Editing a nanobody against glucose-6-phosphate 1-epimerase

The nanobody covered a surface of strands, loops and helix on a flowering-plant glucose-6-phosphate 1-epimerase, where aromatic and aliphatic side chains lay among charged ones. All structures and outcomes here were computed, and none was measured.

Target sequence: MTYRFEFRLRVALGPKGDLFLTSRIRNTNTDGKPFSFTFAYHTYFSVSDISEVRIEGLETMDYFDNLKGKERFTEQGDALVFESEIDKVYLDTPPKIAIIDHEKKRTFVLRKDGLPDAVVWNPWERRSKTILDFGDEEYKHMLCVEPAAVEKPITLKPGEEWKGRLELSAVPSSYYSGQLDPDKVLHG

Starting nanobody: QVQLVESGGGMVQPGGSLRLSCAASGFIFRHFAMSWVRRAPGKGPEWVSTISPYIGTTNYADSVKGRFTISRDNAKNTLYLQMNSLKPEDTALYYCAALGILNVPEHWGQGTQVTVSS

In silico complex, binder last:
């Protein structure tokens, strides 16, 4: 498959250390042919202890569970917590997702645009042993939350452009309020 | 160092079945779309099938639809091709490929030979 395209990635740091990523992909074919693709930012977050982390903002969202035959499920919990390997693709999520690290009293806030899906992954102990350049105990201190466009591929006609944007912030969170609920923040 | 190692090829009679495997290492398998590509004697490469990295959406060349099934096991970093109802035309060297951005192949295996003869 031969396609002509332009890919531009802009990386910017804000004054408070916020990270901004903007990706632009444009179809530059001159012969009228469209093309399709999927996209994901492979964002890894350093956490203090994965067992003390929760994700808010994914409640009631549908997801595919890659550990259960990729069947479609609906998130029943108020927050996602970690007790074993997780490999889920959440679909059509809200643009804001919070990763709450109770031990460090720190919340990562992920804001996305052009990226309707979110992949949540932690390989846990068994999977960690199969990953090159990944220590067997590193899973305890990492979490992958990947803003993505993977359920429905993006299709570009000649001259069309797709823009994907990710904003990452780290903010203090109150231990007793562990309630930097992205849904409440988004609606409040 | 990235490695893709195909296995499971062999000789079979028409109508037979084979299951090809491709063991991946040296990269994070779950991030990549994966493909099978085959090369028959005297011919150029022919795309066979692709599976997406997260949703597992599958696509097949018309010549193999209904007979071949691509699958992946991210837990084992392994790509599979189940080939049923094999025909002499399926005789080829079968390659595993890891696809990068915009499905451009970035890594290839060395191939495994499939021979279908009466």
């Amino acid at each position: 498959m031969t396609y002509r395209f332009e890919f531009r990635l802009r990386v910017a740091l804000g004054p408070k250390g916020d990270l901004f990523l903007t990706s632009r992909i444009r179809n530059t074919n001159t012969d009228g042919k469209p093309f399709s693709f999927t996209f994901a930012y492979h964002t890894y977050f350093s956490v203090s202890d994965i067992s003390e982390v929760r994700i808010e903002g994914l409640e009631t969202m549908d997801y595919f569970d890659n550990l259960k035959g990729k069947e479609r499920f609906t998130e029943q919990g108020d927050a996602l917590v970690f007790e074993s390997e997780i490999d889920k693709v959440y679909l059509d999520t809200p643009p804001k997702i919070a990763i709450i690290d109770h031990e460090k009293k720190r919340t990562f806030v992920l804001r996305k645009d052009g990226l309707p899906d979110a992949v949540v992954w932690n390989p846990w102990e068994r999977r960690s042993k199969t990953i090159l350049d990944f220590g067997d105990e590193e899973y305890k201190h990492m979490l992958c939350v990947e803003p993505a466009a993977v359920e429905k591929p993006i299709t570009l006609k000649p001259g069309e452009e797709w823009k994907g944007r990710l904003e990452l912030s780290a903010v203090p969170s109150s231990y007793y309020s562990g309630q930097l609920d992205p849904d409440k923040v988004l609606h409040g | 160092q990235v490695q893709l190692v195909e296995s499971g090829g062999g000789m079979v009679q028409p109508g037979g079945s084979l299951r090809l495997s491709c063991a991946a290492s040296g990269f994070i398998f779950r991030h990549f779309a994966m493909s099978w590509v085959r090369r028959a004697p005297g011919k150029g490469p022919e795309w066979v099938s692709t599976i997406s990295p997260y949703i597992g959406t599958t696509n097949y060349a018309d010549s193999v639809k209904g007979r071949f099934t691509i699958s992946r096991d991210n837990a084992k970093n392994t790509l599979y091709l189940q080939m049923n109802s094999l025909k002499p035309e399926d005789t080829a060297l079968y390659y595993c490929a890891a696809l990068g951005i915009l499905n451009v192949p970035e890594h290839w295996g060395q191939g495994t030979q499939v021979t279908v003869s009466s």

Residues are numbered sequentially along each chain. In the binder's CDR1, R30 formed salt bridges with target D87 and E146, and H31 lay against target H42. In CDR2, Y54 hydrogen-bonded to target H42 and E146, while I55 rested on target F64, V89, V150 and E151. In CDR3, I101 met target F7, and L102 met target F5 and F37. Each design was made from the best one so far, called the parent sequence.

Design 1 carried G26->I/F27->W, and its predicted binding was stronger than that of the starting nanobody. Binder F27 had made no steady contact, whereas W27 packed against target Y44, W121, I131, D133 and F134. Binder G26 had grazed target L132, and I26 found no lasting partner. The broad indole ring, well suited to an aromatic patch, was the likelier source of the gain, although neither edit was tried alone. Both were carried forward.

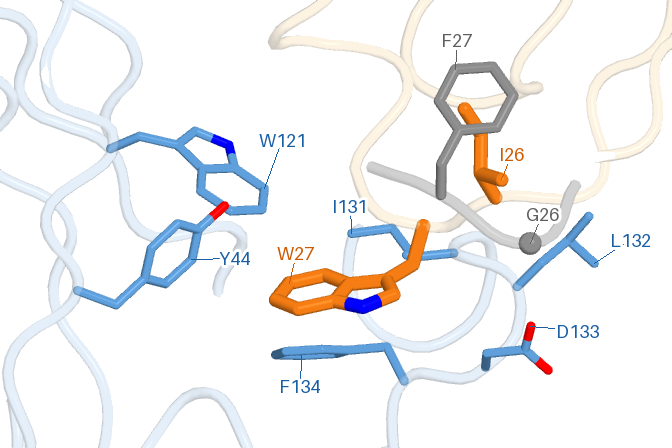
G26->I/F27->W near target Y44, W121 and F134, with the old binder laid onto the new pose, old side chains gray, new ones orange and target residues blue. In every panel, a dashed line is a polar contact in that particular model; the text goes by what most predictions agree on, which may be fewer bonds.

The predicted affinity conferred by W27->F/I55->T/L102->F in design 2 trailed far behind that of the parent sequence. No reliable pose emerged. The edits shrank the ring facing target W121, put a hydroxyl where isoleucine had met target F64 and V89, and enlarged the side chain facing target F5 and F37. Any of these could have contributed.

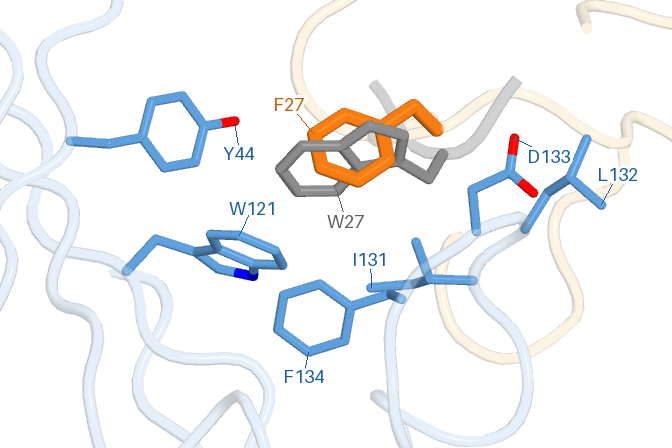
W27->F beside target Y44, W121, I131 and F134.

Grafting Y54->H/L102->Y onto the parent sequence in design 3 greatly loosened its modelled grip, and the binder could not be placed with confidence. Histidine may have been too short to keep the hydrogen bonds from binder Y54 to target H42 and E146. Tyrosine, bulkier and more polar than leucine, may also have fitted poorly among target F5, I25, F35 and F37.

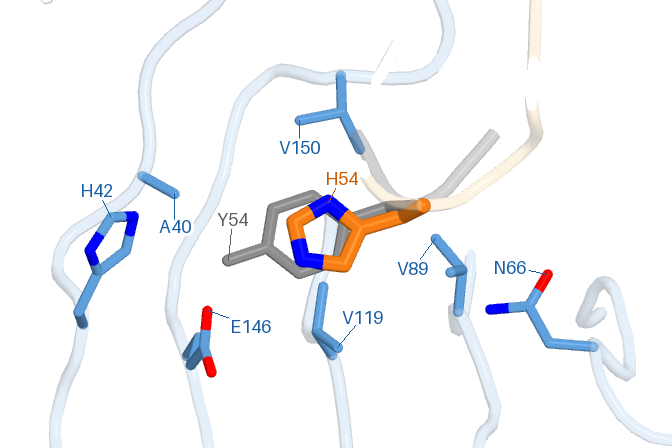
Y54->H laid onto the earlier pose, near target H42, N66 and E146.

In design 4, the expected effect of L102->W on affinity was strongly detrimental. Binder L102 had nestled among target F5, I25, F35 and F37, and with tryptophan no dependable pose was found. Because the edit stood alone, it suggested that this hydrophobic pocket had too little room for a fused ring.

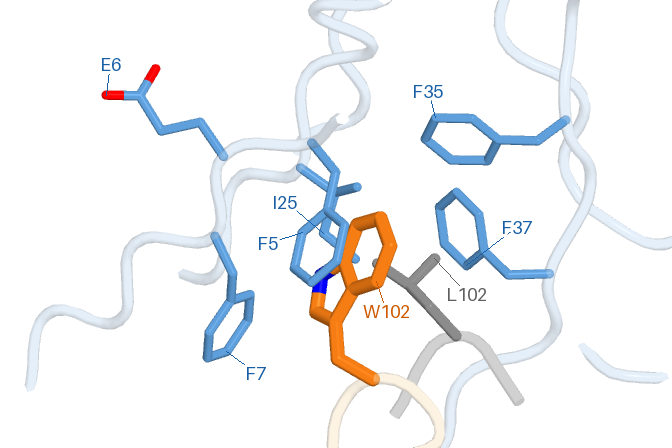
L102->W among target F5, I25, F35 and F37.

With H31->A/Y54->R/I101->R in place, design 5 was predicted to engage the target far worse than the parent sequence. Its placement was uncertain. Alanine could not keep the hydrogen bond from binder H31 to target Y44, and the arginines brought charge to positions that had packed against nonpolar target V119 and F39.

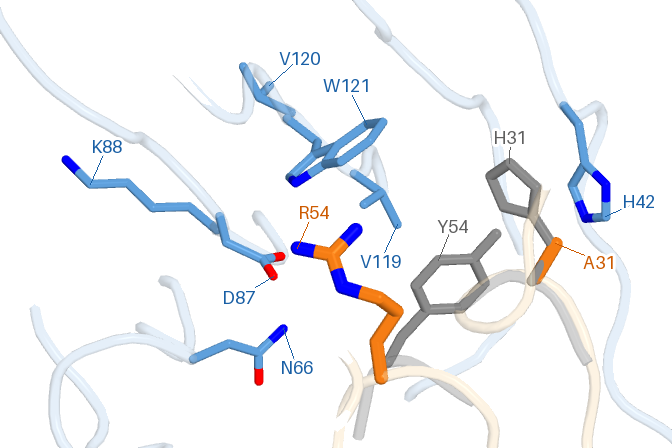
H31->A/Y54->R laid onto the earlier pose, near target H42, N66, D87 and V119.

The edits W27->F/I55->T in design 6 sharply weakened computed binding, again leaving no trustworthy pose. This was design 2 without its CDR3 edit, so that edit was not needed for a large loss. Thinner packing against both target W121 and the patch around target F64 was a plausible cause.

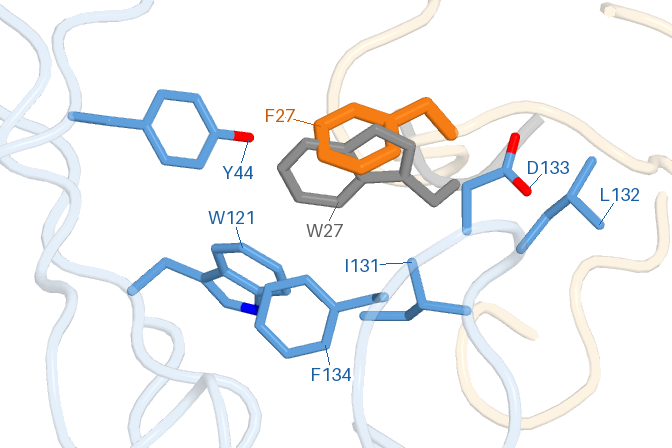
W27->F with target Y44, W121, D133 and F134.

Design 7 was the R30->G/P105->G variant, and its predicted binding was weaker than that of the parent sequence. The pose was unresolved. Glycine removed the side chain that had paired with target D87 and E146 and leaned on target W121. Binder P105 had no steady contact, but exchanging proline for glycine could have made CDR3 more flexible.

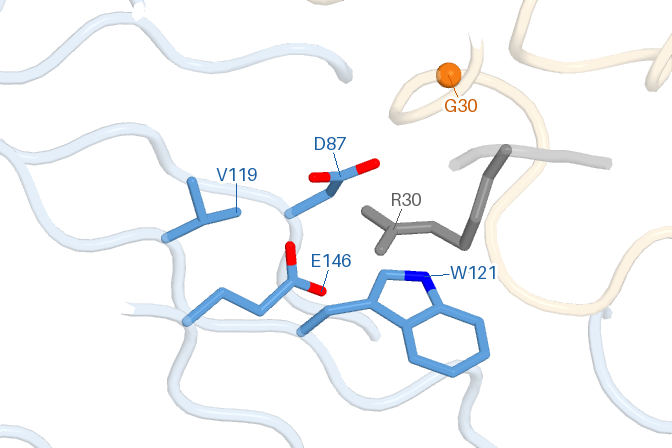
R30->G near target D87, W121 and E146.

The modelled affinity conferred by H31->I in design 8 exceeded that of the parent sequence. Isoleucine still packed against target H42 but gave up the packing and hydrogen bond with target Y44, and binder R30 lost its salt bridge to target D87. These contacts did not explain the gain. The edit was carried forward.

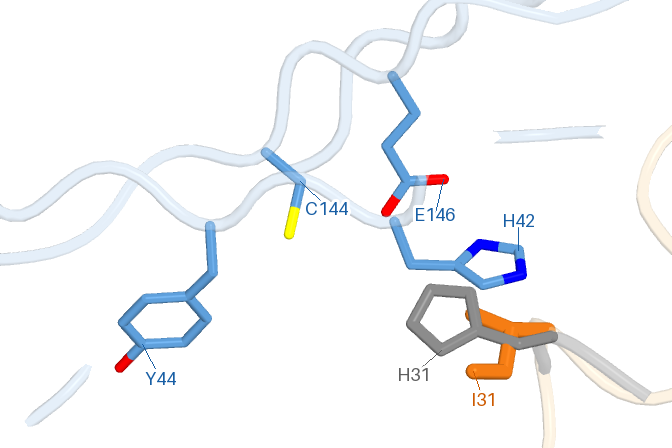
H31->I beside target H42, Y44, C144 and E146.

Adding R30->G/Y54->R/L102->Y to the new parent sequence in design 9 greatly loosened its predicted grip. The binder adopted a different pose, with R54 forming a salt bridge to target E83, G30 brushing target V81, and Y102 lying on target T107, V109 and V171. These contacts apparently did not make up for those lost at target E146 and the pocket around target F5.

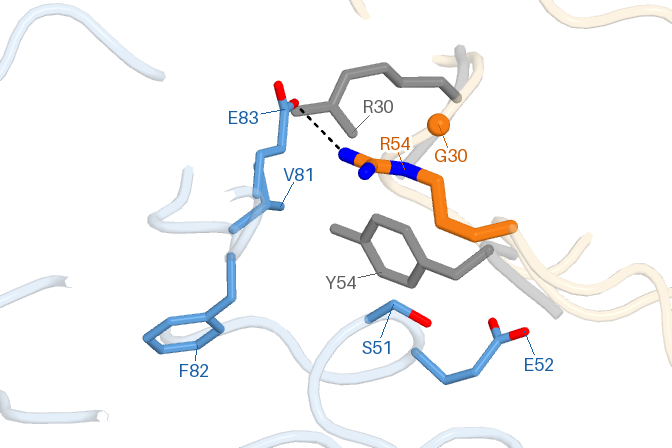
R30->G/Y54->R near target E52, V81 and E83, with the old binder laid onto the new pose.

For R30->S/I31->F/L102->F in design 10, the computed effect on affinity was severely detrimental, and no convincing pose was obtained. Serine could not supply the salt bridge to target E146, while the phenylalanines may have crowded target H42 and the pocket lined by target F5 and F37.

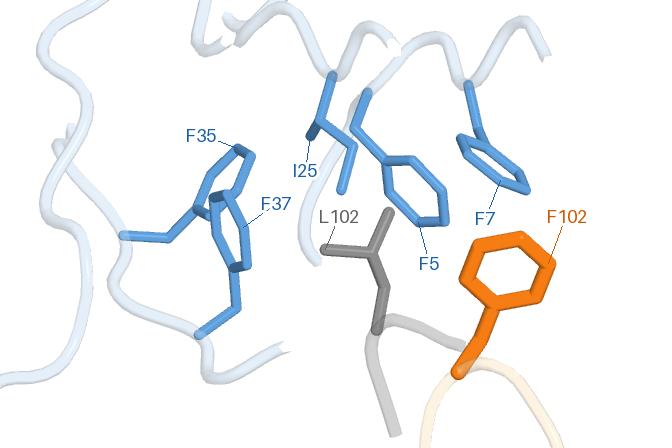
L102->F among target F5, F7, I25 and F37.

With W27->F/S52->N/L102->F in place, design 11 was expected to engage the target worse than the parent sequence. Binder F27 kept target I131 and F134 but no longer reached Y44 or W121. Binder F102 lay on target F5 and F7, having left I25 and F37, as though too large for the pocket. Binder N52 only skimmed target T38. Elsewhere, binder Y54 lost its backbone hydrogen bond with target N66, and binder I101 left target F7.

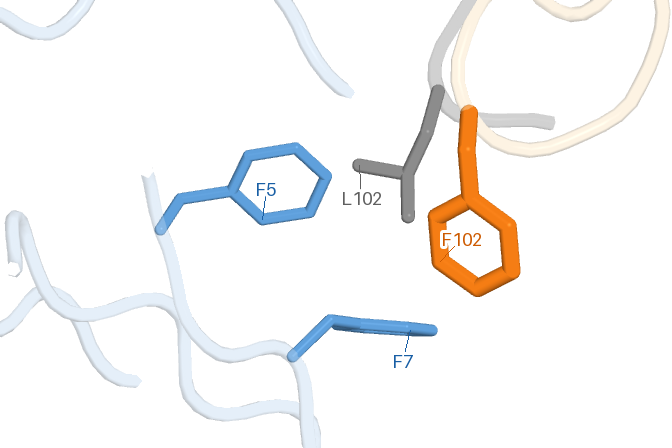
L102->F beside target F5 and F7, with the old binder laid onto the new pose.

The edits I31->T/L102->I in design 12 left predicted binding about as it was. Threonine, branched like isoleucine, preserved the packing on target H42. Binder I102 kept target F5, I25 and F37 and also reached Y3 and F35, but the pair brought no clear advantage, and the parent sequence was retained.

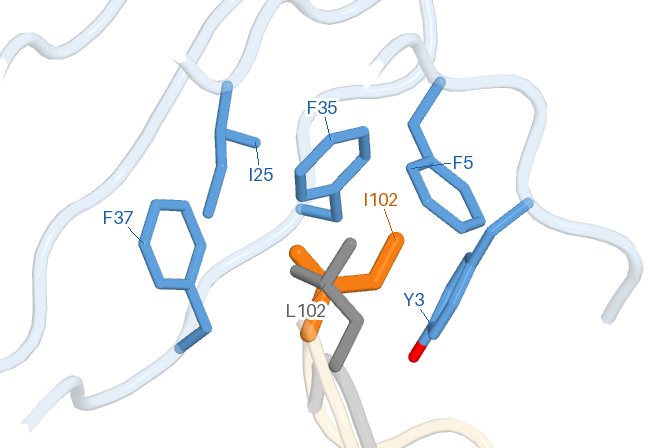
L102->I among target Y3, F5, I25, F35 and F37.

Design 13 carried I31->Y/I101->V, and its modelled binding was far weaker than that of the parent sequence. The binder had no well-defined placement. Tyrosine may have been too large beside target H42, and valine may have fallen short of target F7, but the effects could not be separated.

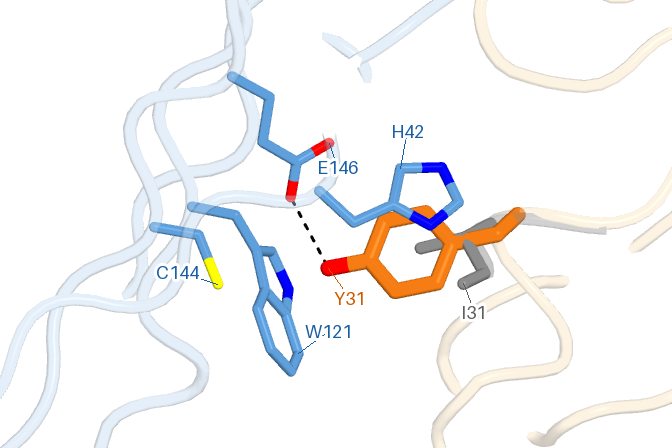
I31->Y near target H42, W121 and E146.

The predicted affinity conferred by I55->T in design 14 trailed that of the parent sequence. Isoleucine had packed against target F64, V89, V150 and E151, whereas threonine made only glancing contact with target K70, V150 and E151. Binder R30 regained its salt bridge to target D87, yet this did not compensate. The isolated edit suggested that the patch needed a larger, nonpolar side chain.

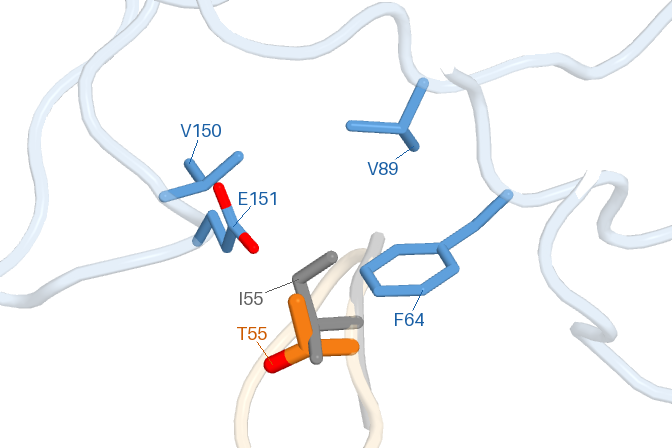
I55->T beside target F64, V89, V150 and E151.

Grafting R30->E/Y54->L/I55->L onto the parent sequence in design 15 greatly loosened its computed grip and left the pose in doubt. Glutamate put a negative charge where arginine had paired with target E146, and leucine at binder position 54 could not replace tyrosine's hydrogen bond to that same carboxylate. The altered branching at binder position 55 may also have mattered.

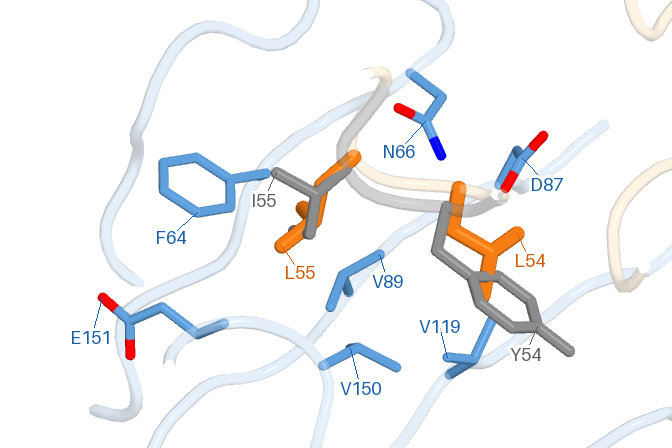
Y54->L/I55->L laid onto the earlier pose, near target F64, V89, V119 and V150.

In design 16, the expected effect of I31->T/G56->E/L102->V on affinity was beneficial. Binder G56 had scarcely reached target K70, but E56 packed against it and formed a salt bridge. Binder T31 stayed on target H42, and V102 kept leucine's partners while adding target F35. Nearby, binder I101 gained target F5, and binder N103 hydrogen-bonded to the backbone of target S36. Since the similar design 12 had been neutral, the salt bridge was an attractive explanation, although valine may also have let CDR3 settle better. All three edits were carried forward.

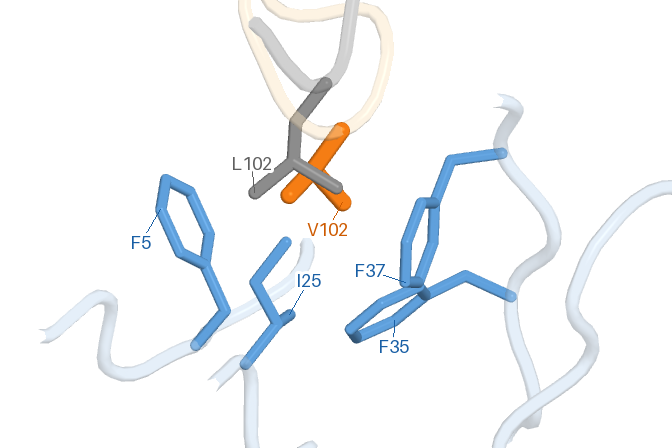
L102->V among target F5, I25, F35 and F37.

With I28->V/Y54->R/I101->E in place, design 17 was predicted to engage the target far worse than the new parent sequence. No credible pose resulted. Valine shortened a side chain resting on target H42, arginine replaced the ring lying against target A40, V119 and V150, and glutamate replaced a nonpolar partner of target F5 and F7. Burying charge at such sites was probably costly.

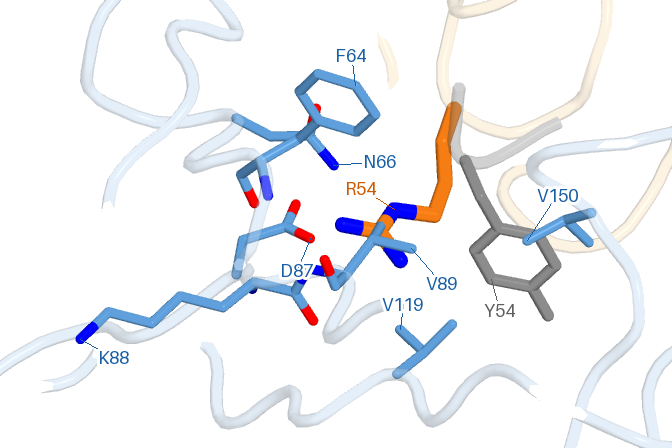
Y54->R laid onto the earlier pose, near target N66, D87, V119 and V150.

The edits P53->G/I55->V in design 18 weakened modelled binding. Valine kept target F64, V89 and V150 but lost E151, while glycine gave up a faint contact with target T38 and may have slackened CDR2. A new backbone hydrogen bond between binder A75 and target T130 did not offset the changes.

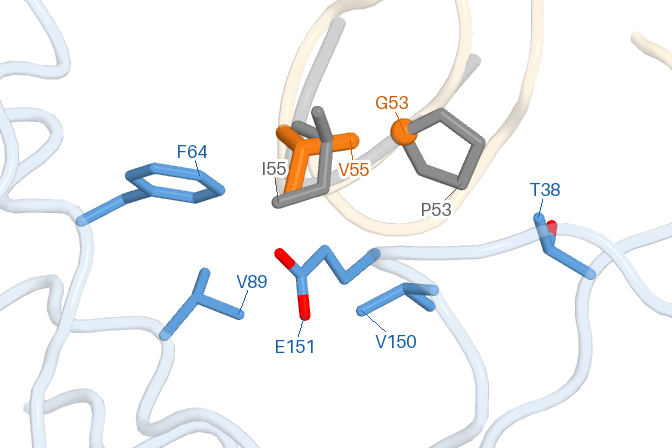
P53->G/I55->V near target T38, F64, V89, V150 and E151.

Design 16 was the best overall, differing from the start by G26->I/F27->W/H31->T/G56->E/L102->V. Its predicted binding was far better than that of the starting nanobody, although its interface was modelled with only moderate confidence.

Final sequence: QVQLVESGGGMVQPGGSLRLSCAASIWIFRTFAMSWVRRAPGKGPEWVSTISPYIETTNYADSVKGRFTISRDNAKNTLYLQMNSLKPEDTALYYCAALGIVNVPEHWGQGTQVTVSS

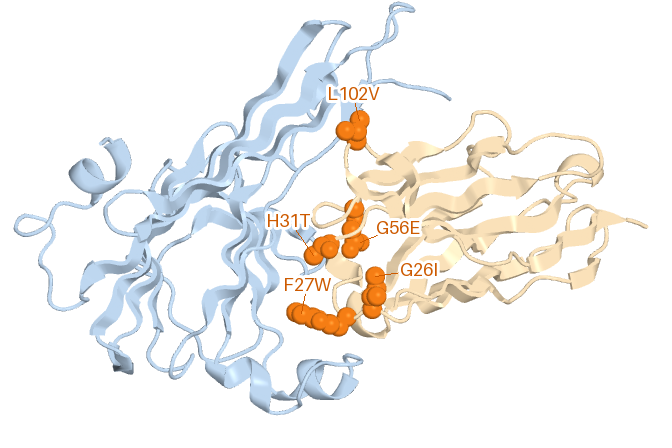
The whole final complex, with the target pale blue, the binder pale orange and the side chains that differ from the start as orange spheres.

The predictions favored a binder that used all three CDRs. In CDR1, they favored tryptophan at 27 against target Y44, W121 and F134, arginine at 30 opposite target E146, and a compact branched residue, isoleucine or threonine, at 31 against target H42. In CDR2, they favored tyrosine at 54 for both packing and a hydrogen bond to target E146, isoleucine at 55 on the patch around target F64, and glutamate at 56 beside target K70. In CDR3, they favored isoleucine at 101 and valine, leucine or isoleucine at 102 among the target's phenylalanines.

The clearest things to avoid, each tested alone, were tryptophan at binder position 102 and threonine at 55. Predicted binding also fell in every design that replaced binder R30, Y54 or I101, returned W27 to phenylalanine, or put phenylalanine or tyrosine at 31 or 102, but those edits always came with others, so their individual costs remained uncertain.